A binder for this site on the anti-sigma factor antagonist from Planctomycetota has to cover a largely helical surface where nonpolar side chains and glycines lie among serines and acidic residues. The chemical problem is to shield the oily parts from water without stranding polar groups that need a partner.

Target sequence: MQKRRVKMAGLKIRMKKLGDGAVLLVVSGYLDAHTFEEMEKVMERLFDANIYKIIVDMSQLSYISSAGAGVFISKVGQATENGGNIVFLRPSEPVMEVFDLLGLTQIFPIVYSEKEALAQFGLAP

Starting minibinder sequence: SLEELANRFLRGLAYVVKNYGLRPRLERMRENFRELFAKDNGIPPEEAARFWDEAYEKFKSILD

Predicted structure:
């Protein structure tokens, strides 16, 4: 086993309801191959509740891997088919490097203020 | 598994590529995935490319 896997810091996800089928997810820590399932479960619960307008506040996210980014790639189709989207708020420079490499800047709105994020869904501060 | 991770990535990506008209970007996306996935998972780039190619074969019909 066992020591081939590097044990990473965990992932913390806080949710704030915004009304009109929208939520703000504040994510902190590491979103990677060891933690992506926690993010995936949150997204699935939101979709089960018919919430498709999702702002992911990444200001406290230290790291994202291809596996972590894959959660959002796998879920954006369902969000957009149901009239929503996934919007990234304040990704760090290292996180932006991953997004740039994977081509995600062509797919996901990336914003740097809560006002801009809310505007993606026609919501007022 | 790495196969599952690549499959999740490619399935989602295929819908995105179709919906956003990004087929001309696929080769660059593969090249970038090869580099990043290999780095993330501690495998040779050629093995990461194989995971992409196998997943792509499974989901390329979405692009049609």
């Amino acid at each position: 086993m066992q020591k081939r896997r590097v044990k990473m810091a965990g992932l913390k996800i806080r949710m704030k309801k915004l009304g009109d089928g929208a939520v703000l997810l504040v994510v902190s820590g590491y979103l990677d191959a060891h933690t992506f399932e926690e993010m995936e479960k949150v997204m699935e619960r939101l979709f089960d509740a018919n919430i498709y307008k999702i702002i992911v506040d990444m200001s406290q996210l230290s790291y994202i891997s291809s596996a972590g980014a894959g959660v959002f790639i796998s879920k954006v189709g369902q969000a957009t088919e149901n009239g929503g989207n996934i919007v990234f708020l304040r990704p760090s420079e290292p996180v932006m490097e991953v997004f740039d490499l994977l081509g995600l800047t062509q797919i996901f709105p990336i914003v740097y203020s809560e006002k801009e994020a809310l505007a993606q869904f026609g919501l007022a501060p | 598994s790495l196969e599952e991770l690549a499959n999740r990535f490619l399935r989602g990506l295929a819908y995105v590529v179709k919906n956003y008209g990004l087929r001309p970007r696929l080769e660059r996306m593969r090249e970038n995935f090869r580099e990043l996935f290999a780095k993330d998972n501690g495998i040779p780039p050629e093995e990461a490319a194989r995971f992409w190619d196998e997943a792509y074969e499974k989901f390329k019909s979405i692009l049609d």

All structures and outcomes here are computed rather than measured, and real binding may differ. Each design is made from, and compared with, the best binder so far, called the template. Substitutions are always in the binder, and target residues are identified as such.

## Design 1

What does N41→D do in the binder's second helix?

Prediction: It is expected to reduce affinity. N41 only grazes target S66, and with aspartate the binder has no reliable modelled position. The two side chains are similar in size, so the added negative charge may be the difficulty.

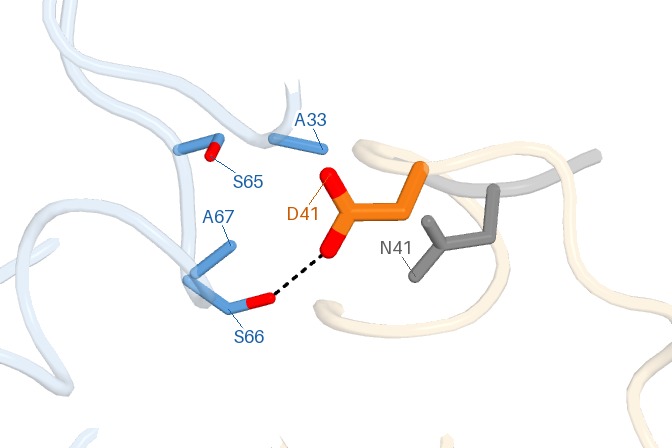
N41→D beside target A33, S65, S66 and A67, with the old side chain in gray, the new one in orange and target residues in blue. Throughout, dashed lines are the polar contacts of just the one model drawn; a bond that most other predictions lack is treated as absent in the text.

## Design 2

How does R8→V, in the first helix, compare with the template?

Prediction: It performs about the same in silico and is not kept. R8 rests against target F36 and forms a salt bridge with target E40, whereas valine only brushes target G70 and S74. Binder F9 also loses contact with target G70, and binder R25 with target Q106. The contacts do not explain why these losses cost so little.

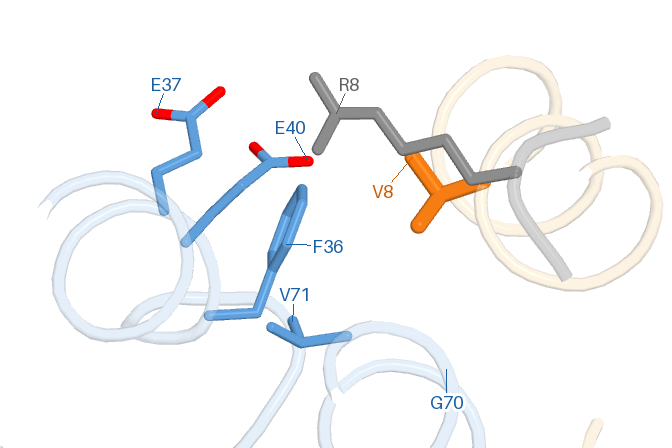
R8→V with target F36, E37, E40, G70 and V71.

## Design 3

What follows from Y56→F in the third helix?

Prediction: It is predicted to be harmless but no help, so the template stands. Neither ring makes a lasting contact with the target, which probably explains why the hydroxyl matters little.

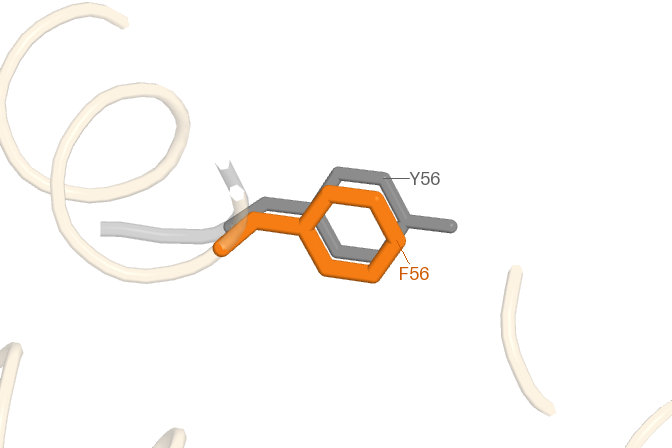
Y56→F, with no target residue near enough to be drawn.

## Design 4

How does the binder fare with F37→S in the second helix?

Prediction: It is expected to be a much weaker binder. F37 makes only glancing contact with target S66, yet the serine variant cannot be placed with confidence. The large ring may support the binder's own core, a job that a small polar side chain would do poorly.

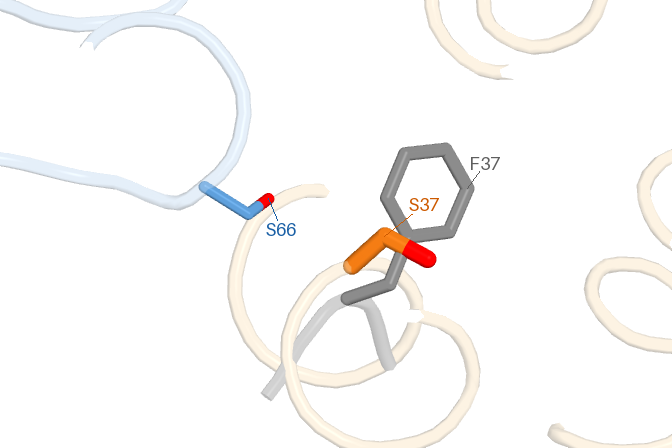
F37→S next to target S66.

## Design 5

What happens when F33→L and F37→Q are combined in the second helix?

Prediction: The pair is strongly disfavored by the calculation. Binder F33 and F37 only skim target L102 and S66, respectively, and no dependable complex emerges once they are replaced. Lost internal packing is again plausible, but the two effects cannot be separated.

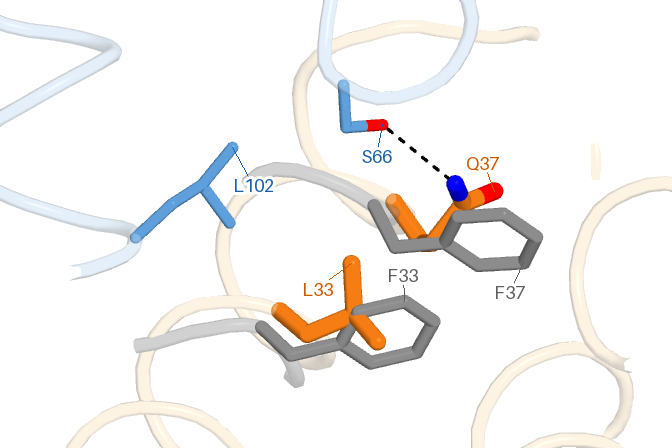
F33→L and F37→Q with target S66 and L102.

## Design 6

What is the effect of L5→Y in the first helix together with F33→Y in the second?

Prediction: This design underperforms in silico. In the template, L5 lies against target F36 and A67, and F33 lightly touches target L102. The tyrosine variant's placement is uncertain. Each substitution adds bulk and a hydroxyl to a nonpolar position, and either could be responsible.

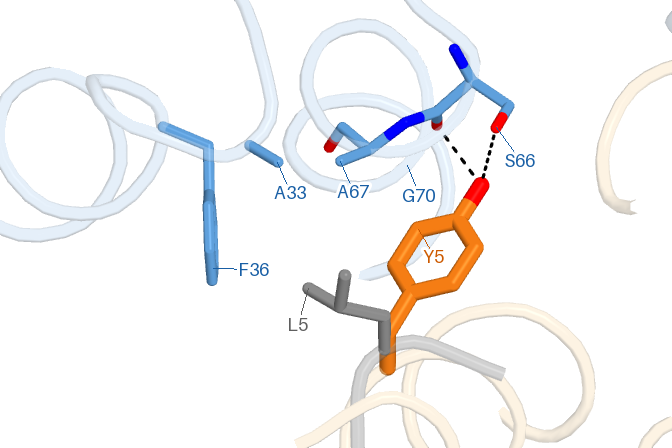
L5→Y among target A33, F36, S66, A67 and G70.

## Design 7

How do L5→I and G12→W, both in the first helix, affect the binder?

Prediction: Together they are expected to reduce affinity. L5 contacts target F36 and A67, while G12 just reaches target I73 and S74. The variant has no trustworthy modelled arrangement. Tryptophan may be too large for a space that suits glycine, although this pair alone cannot show that.

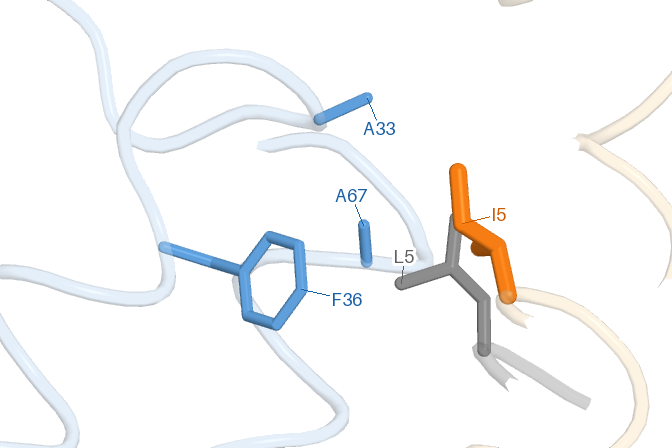
L5→I near target A33, F36 and A67.

## Design 8

What comes of pairing R8→H in the first helix with L22→E in the second?

Prediction: The combination is predicted to be harmful. R8 meets target F36 and E40, L22 brushes target I107, and the contacts of their replacements are unresolved. Histidine may fit poorly, or glutamate may be unwelcome beside a nonpolar residue.

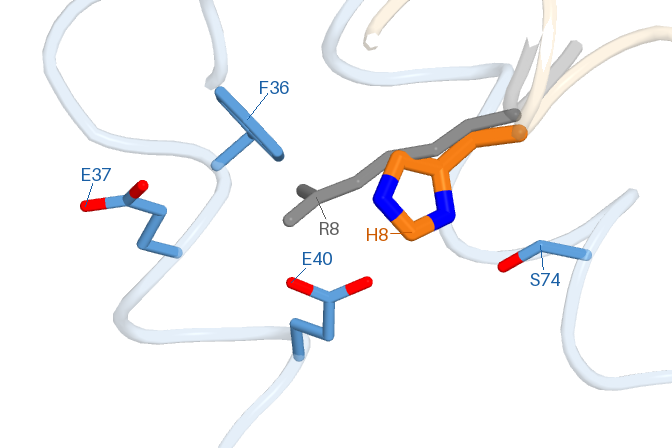
R8→H with target F36, E37, E40 and S74.

## Design 9

What does L5→I do on its own?

Prediction: It is predicted to be harmless, with no gain, and leucine stays. Isoleucine keeps the contact with target A67 but gives up the one with target F36. This tolerance points to G12→W as the likely liability in design 7.

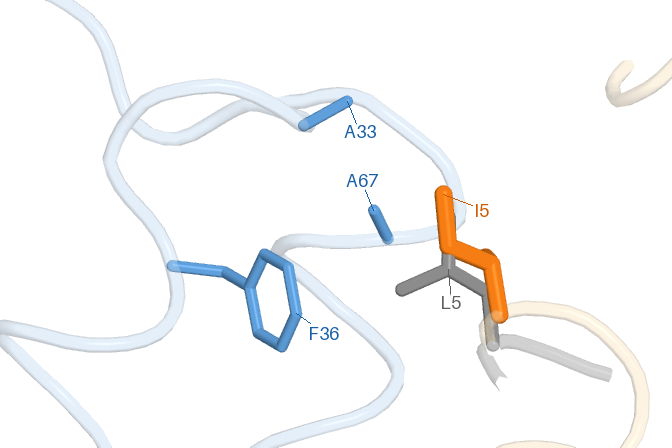
L5→I beside target A33, F36 and A67.

## Design 10

How does the calculation treat D40→T in the second helix?

Prediction: It is disfavored. Binder D40 hydrogen-bonds to target Y63 and S66, including the backbone of S66, and sits against target S65. With threonine, no convincing complex is found. A single hydroxyl probably cannot replace a carboxylate that accepts hydrogen bonds from several directions.

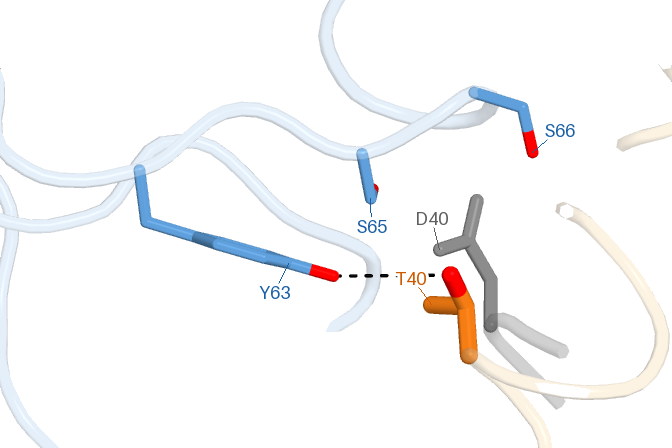
D40→T with target Y63, S65 and S66.

## Design 11

What results from G12→L alone?

Prediction: The variant is expected to be a weaker binder. Glycine lies just within reach of target I73 and S74, and leucine leaves the binder's position in doubt. As with tryptophan, a bulky side chain here may keep the binder and target helices from approaching closely.

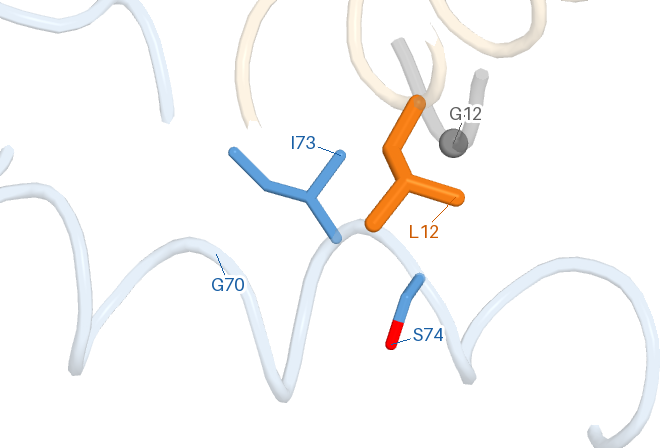
G12→L facing target G70, I73 and S74.

## Design 12

How does N32→I in the second helix turn out?

Prediction: It underperforms in silico. Binder N32 lies against target L101 and hydrogen-bonds to its backbone, while the isoleucine variant cannot be reliably positioned. The cause could be the missing hydrogen bond, an awkward fit of the branched side chain, or both.

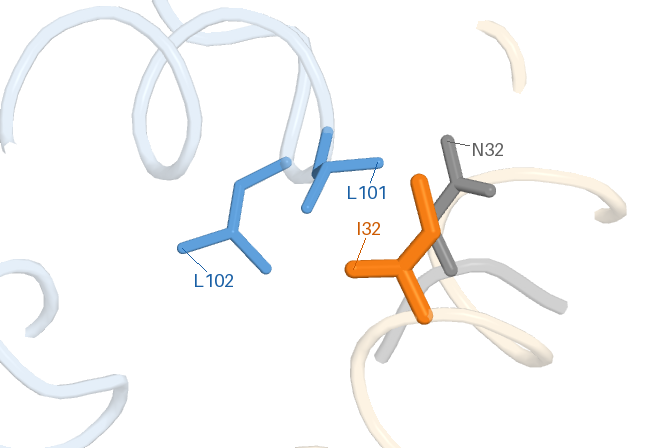
N32→I near target L101 and L102.

## Design 13

What is the effect of Y15→W in the first helix?

Prediction: It is expected to enhance affinity greatly, and this design becomes the template. Tyrosine has no persistent target contact, but tryptophan settles against target G77 and E81. Binder L22 also gains contact with target Q106. Glycine leaves an open patch on a helix, which the broader indole ring seems well shaped to cover.

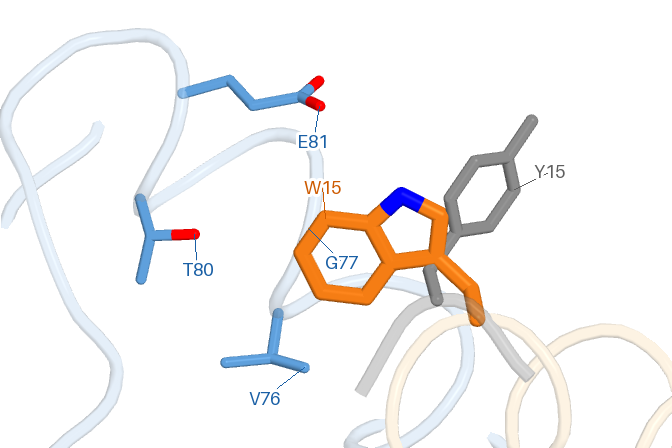
Y15→W with target V76, G77, T80 and E81.

## Design 14

With W15 in the template, what does R8→M do?

Prediction: It outperforms the template by a wide margin in silico and is carried forward. Methionine gives up the salt bridge to target E40, keeps contact with target F36 and adds target G70 and V71. A flexible nonpolar chain seems to suit this patch better than a charged one. Valine in design 2 is also nonpolar, but is probably too short to fill the space.

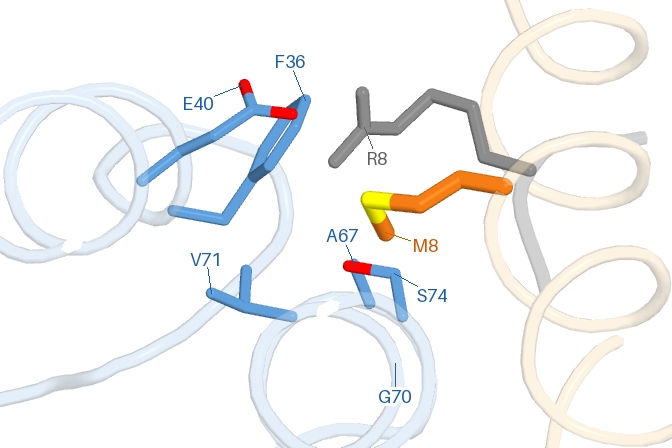
R8→M among target F36, E40, A67, G70, V71 and S74.

## Design 15

What happens with F9→L in the first helix plus N41→D in the second?

Prediction: The pair is predicted to be very harmful. F9 nestles against target G70, I73 and L102, and N41 grazes target A33 and S66. The variant yields no reliable complex. N41→D is already disfavored alone on the earlier template, and leucine may underfill the ring's space, but its share is unknown.

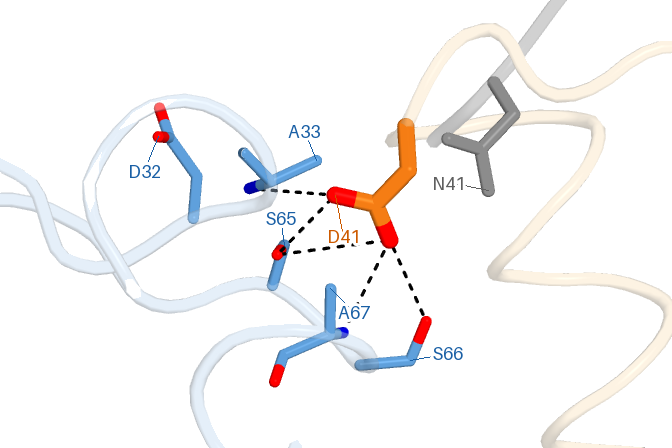
N41→D with target D32, A33, S65, S66 and A67.

## Design 16

How does the binder fare with A14→L in the first helix and N32→G in the second?

Prediction: It is expected to be a stronger binder, and both substitutions enter the template. Position 14 has no lasting target contact before or after. G32 loses asparagine's hydrogen bond to the target L101 backbone and only skims target L101 and L102. Meanwhile, binder E35 and L36 gain contact with target L101, and binder W15 loses a hydrogen bond to target E81.

Glycine may let the helix settle closer where isoleucine would obstruct it, or L14 may stabilize the binder itself. Neither substitution is tested alone, so neither can take the credit.

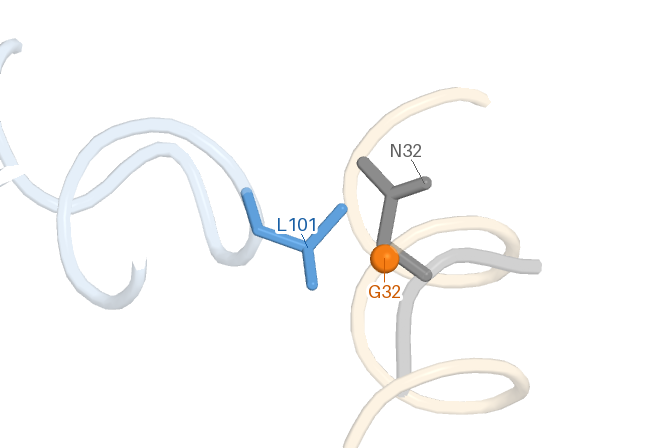
N32→G next to target L101.

## Design 17

What follows from R25→Q in the second helix?

Prediction: Affinity is expected to stay about the same, and the template keeps arginine. R25 touches and hydrogen-bonds to target Q106, whereas glutamine has no steady target partner. That bond may be worth little because water can satisfy the same groups.

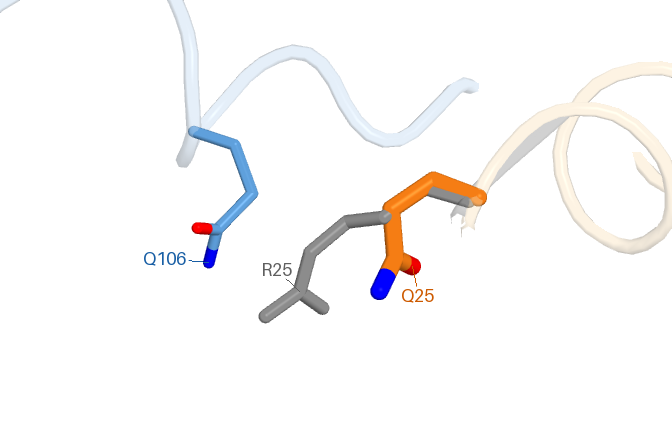
R25→Q beside target Q106.

## Design 18

What is the result of G12→R in the first helix with L36→A in the second?

Prediction: The design is strongly disfavored by the calculation. Where glycine only brushes target I73 and S74, arginine leans on S74 and hydrogen-bonds to its backbone, but brings a positive charge near target K75. Binder L36 contacts target S66, V98, L101 and L102, of which alanine retains only S66.

Elsewhere, binder L5, M8 and F9 lose contact with target A67, G70 and L102, respectively. Crowding, charge repulsion and lost nonpolar packing could all contribute.

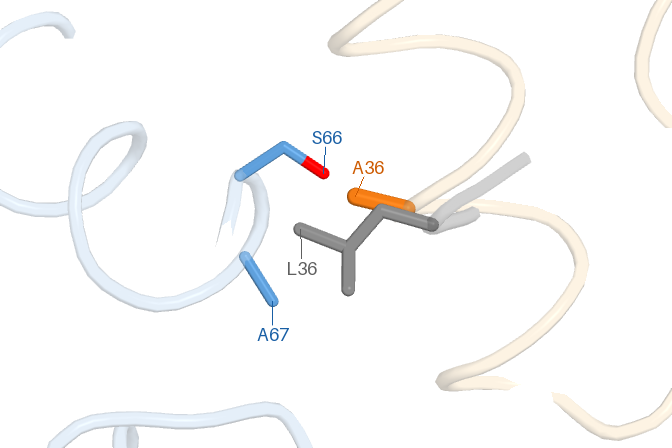
L36→A with target S66 and A67, the old binder overlaid on the new pose.

## The resulting binder

Design 16 is the best overall. It carries R8→M, A14→L, Y15→W and N32→G, far outperforms the starting binder in silico, and has a confidently predicted interface.

Final sequence: SLEELANMFLRGLLWVVKNYGLRPRLERMREGFRELFAKDNGIPPEEAARFWDEAYEKFKSILD

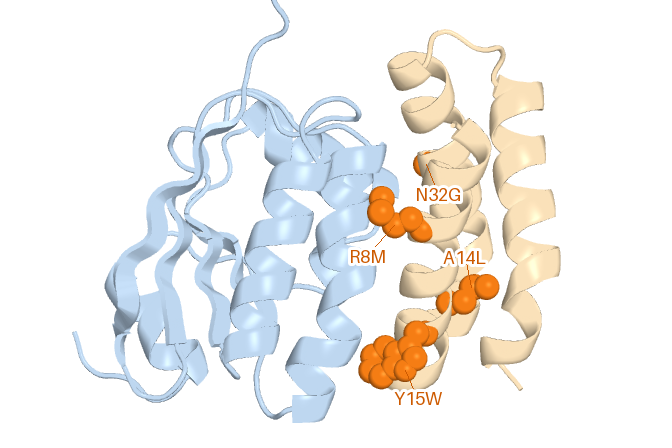
The whole final complex, with the target in pale blue, the binder in pale orange and side chains that differ from the start as orange spheres.

## What this target wants

The predictions favor a first helix that presents well-sized nonpolar side chains. Leucine or isoleucine at position 5 meets target A67, methionine at 8 reaches target F36 and G70, and tryptophan at 15 covers target G77 and E81. Binder F9 spans target G70, I73 and L102. Binder L13 adds contact with target I73, and binder V16 and Y20 with target I107, though these three are never varied.

On the second helix, the favored design places L36 against target V98, L101 and L102, and the carboxylate of D40 against target Y63 and S66. Glycine at binder position 32 is favored in combination with L14, while the hydrogen bond from R25 appears dispensable.

The calculations argue against bulk at binder position 12, isoleucine at 32, threonine at 40 and aspartate at 41. They also favor keeping the aromatic ring of binder F37 over a polar replacement, even though it scarcely meets the target.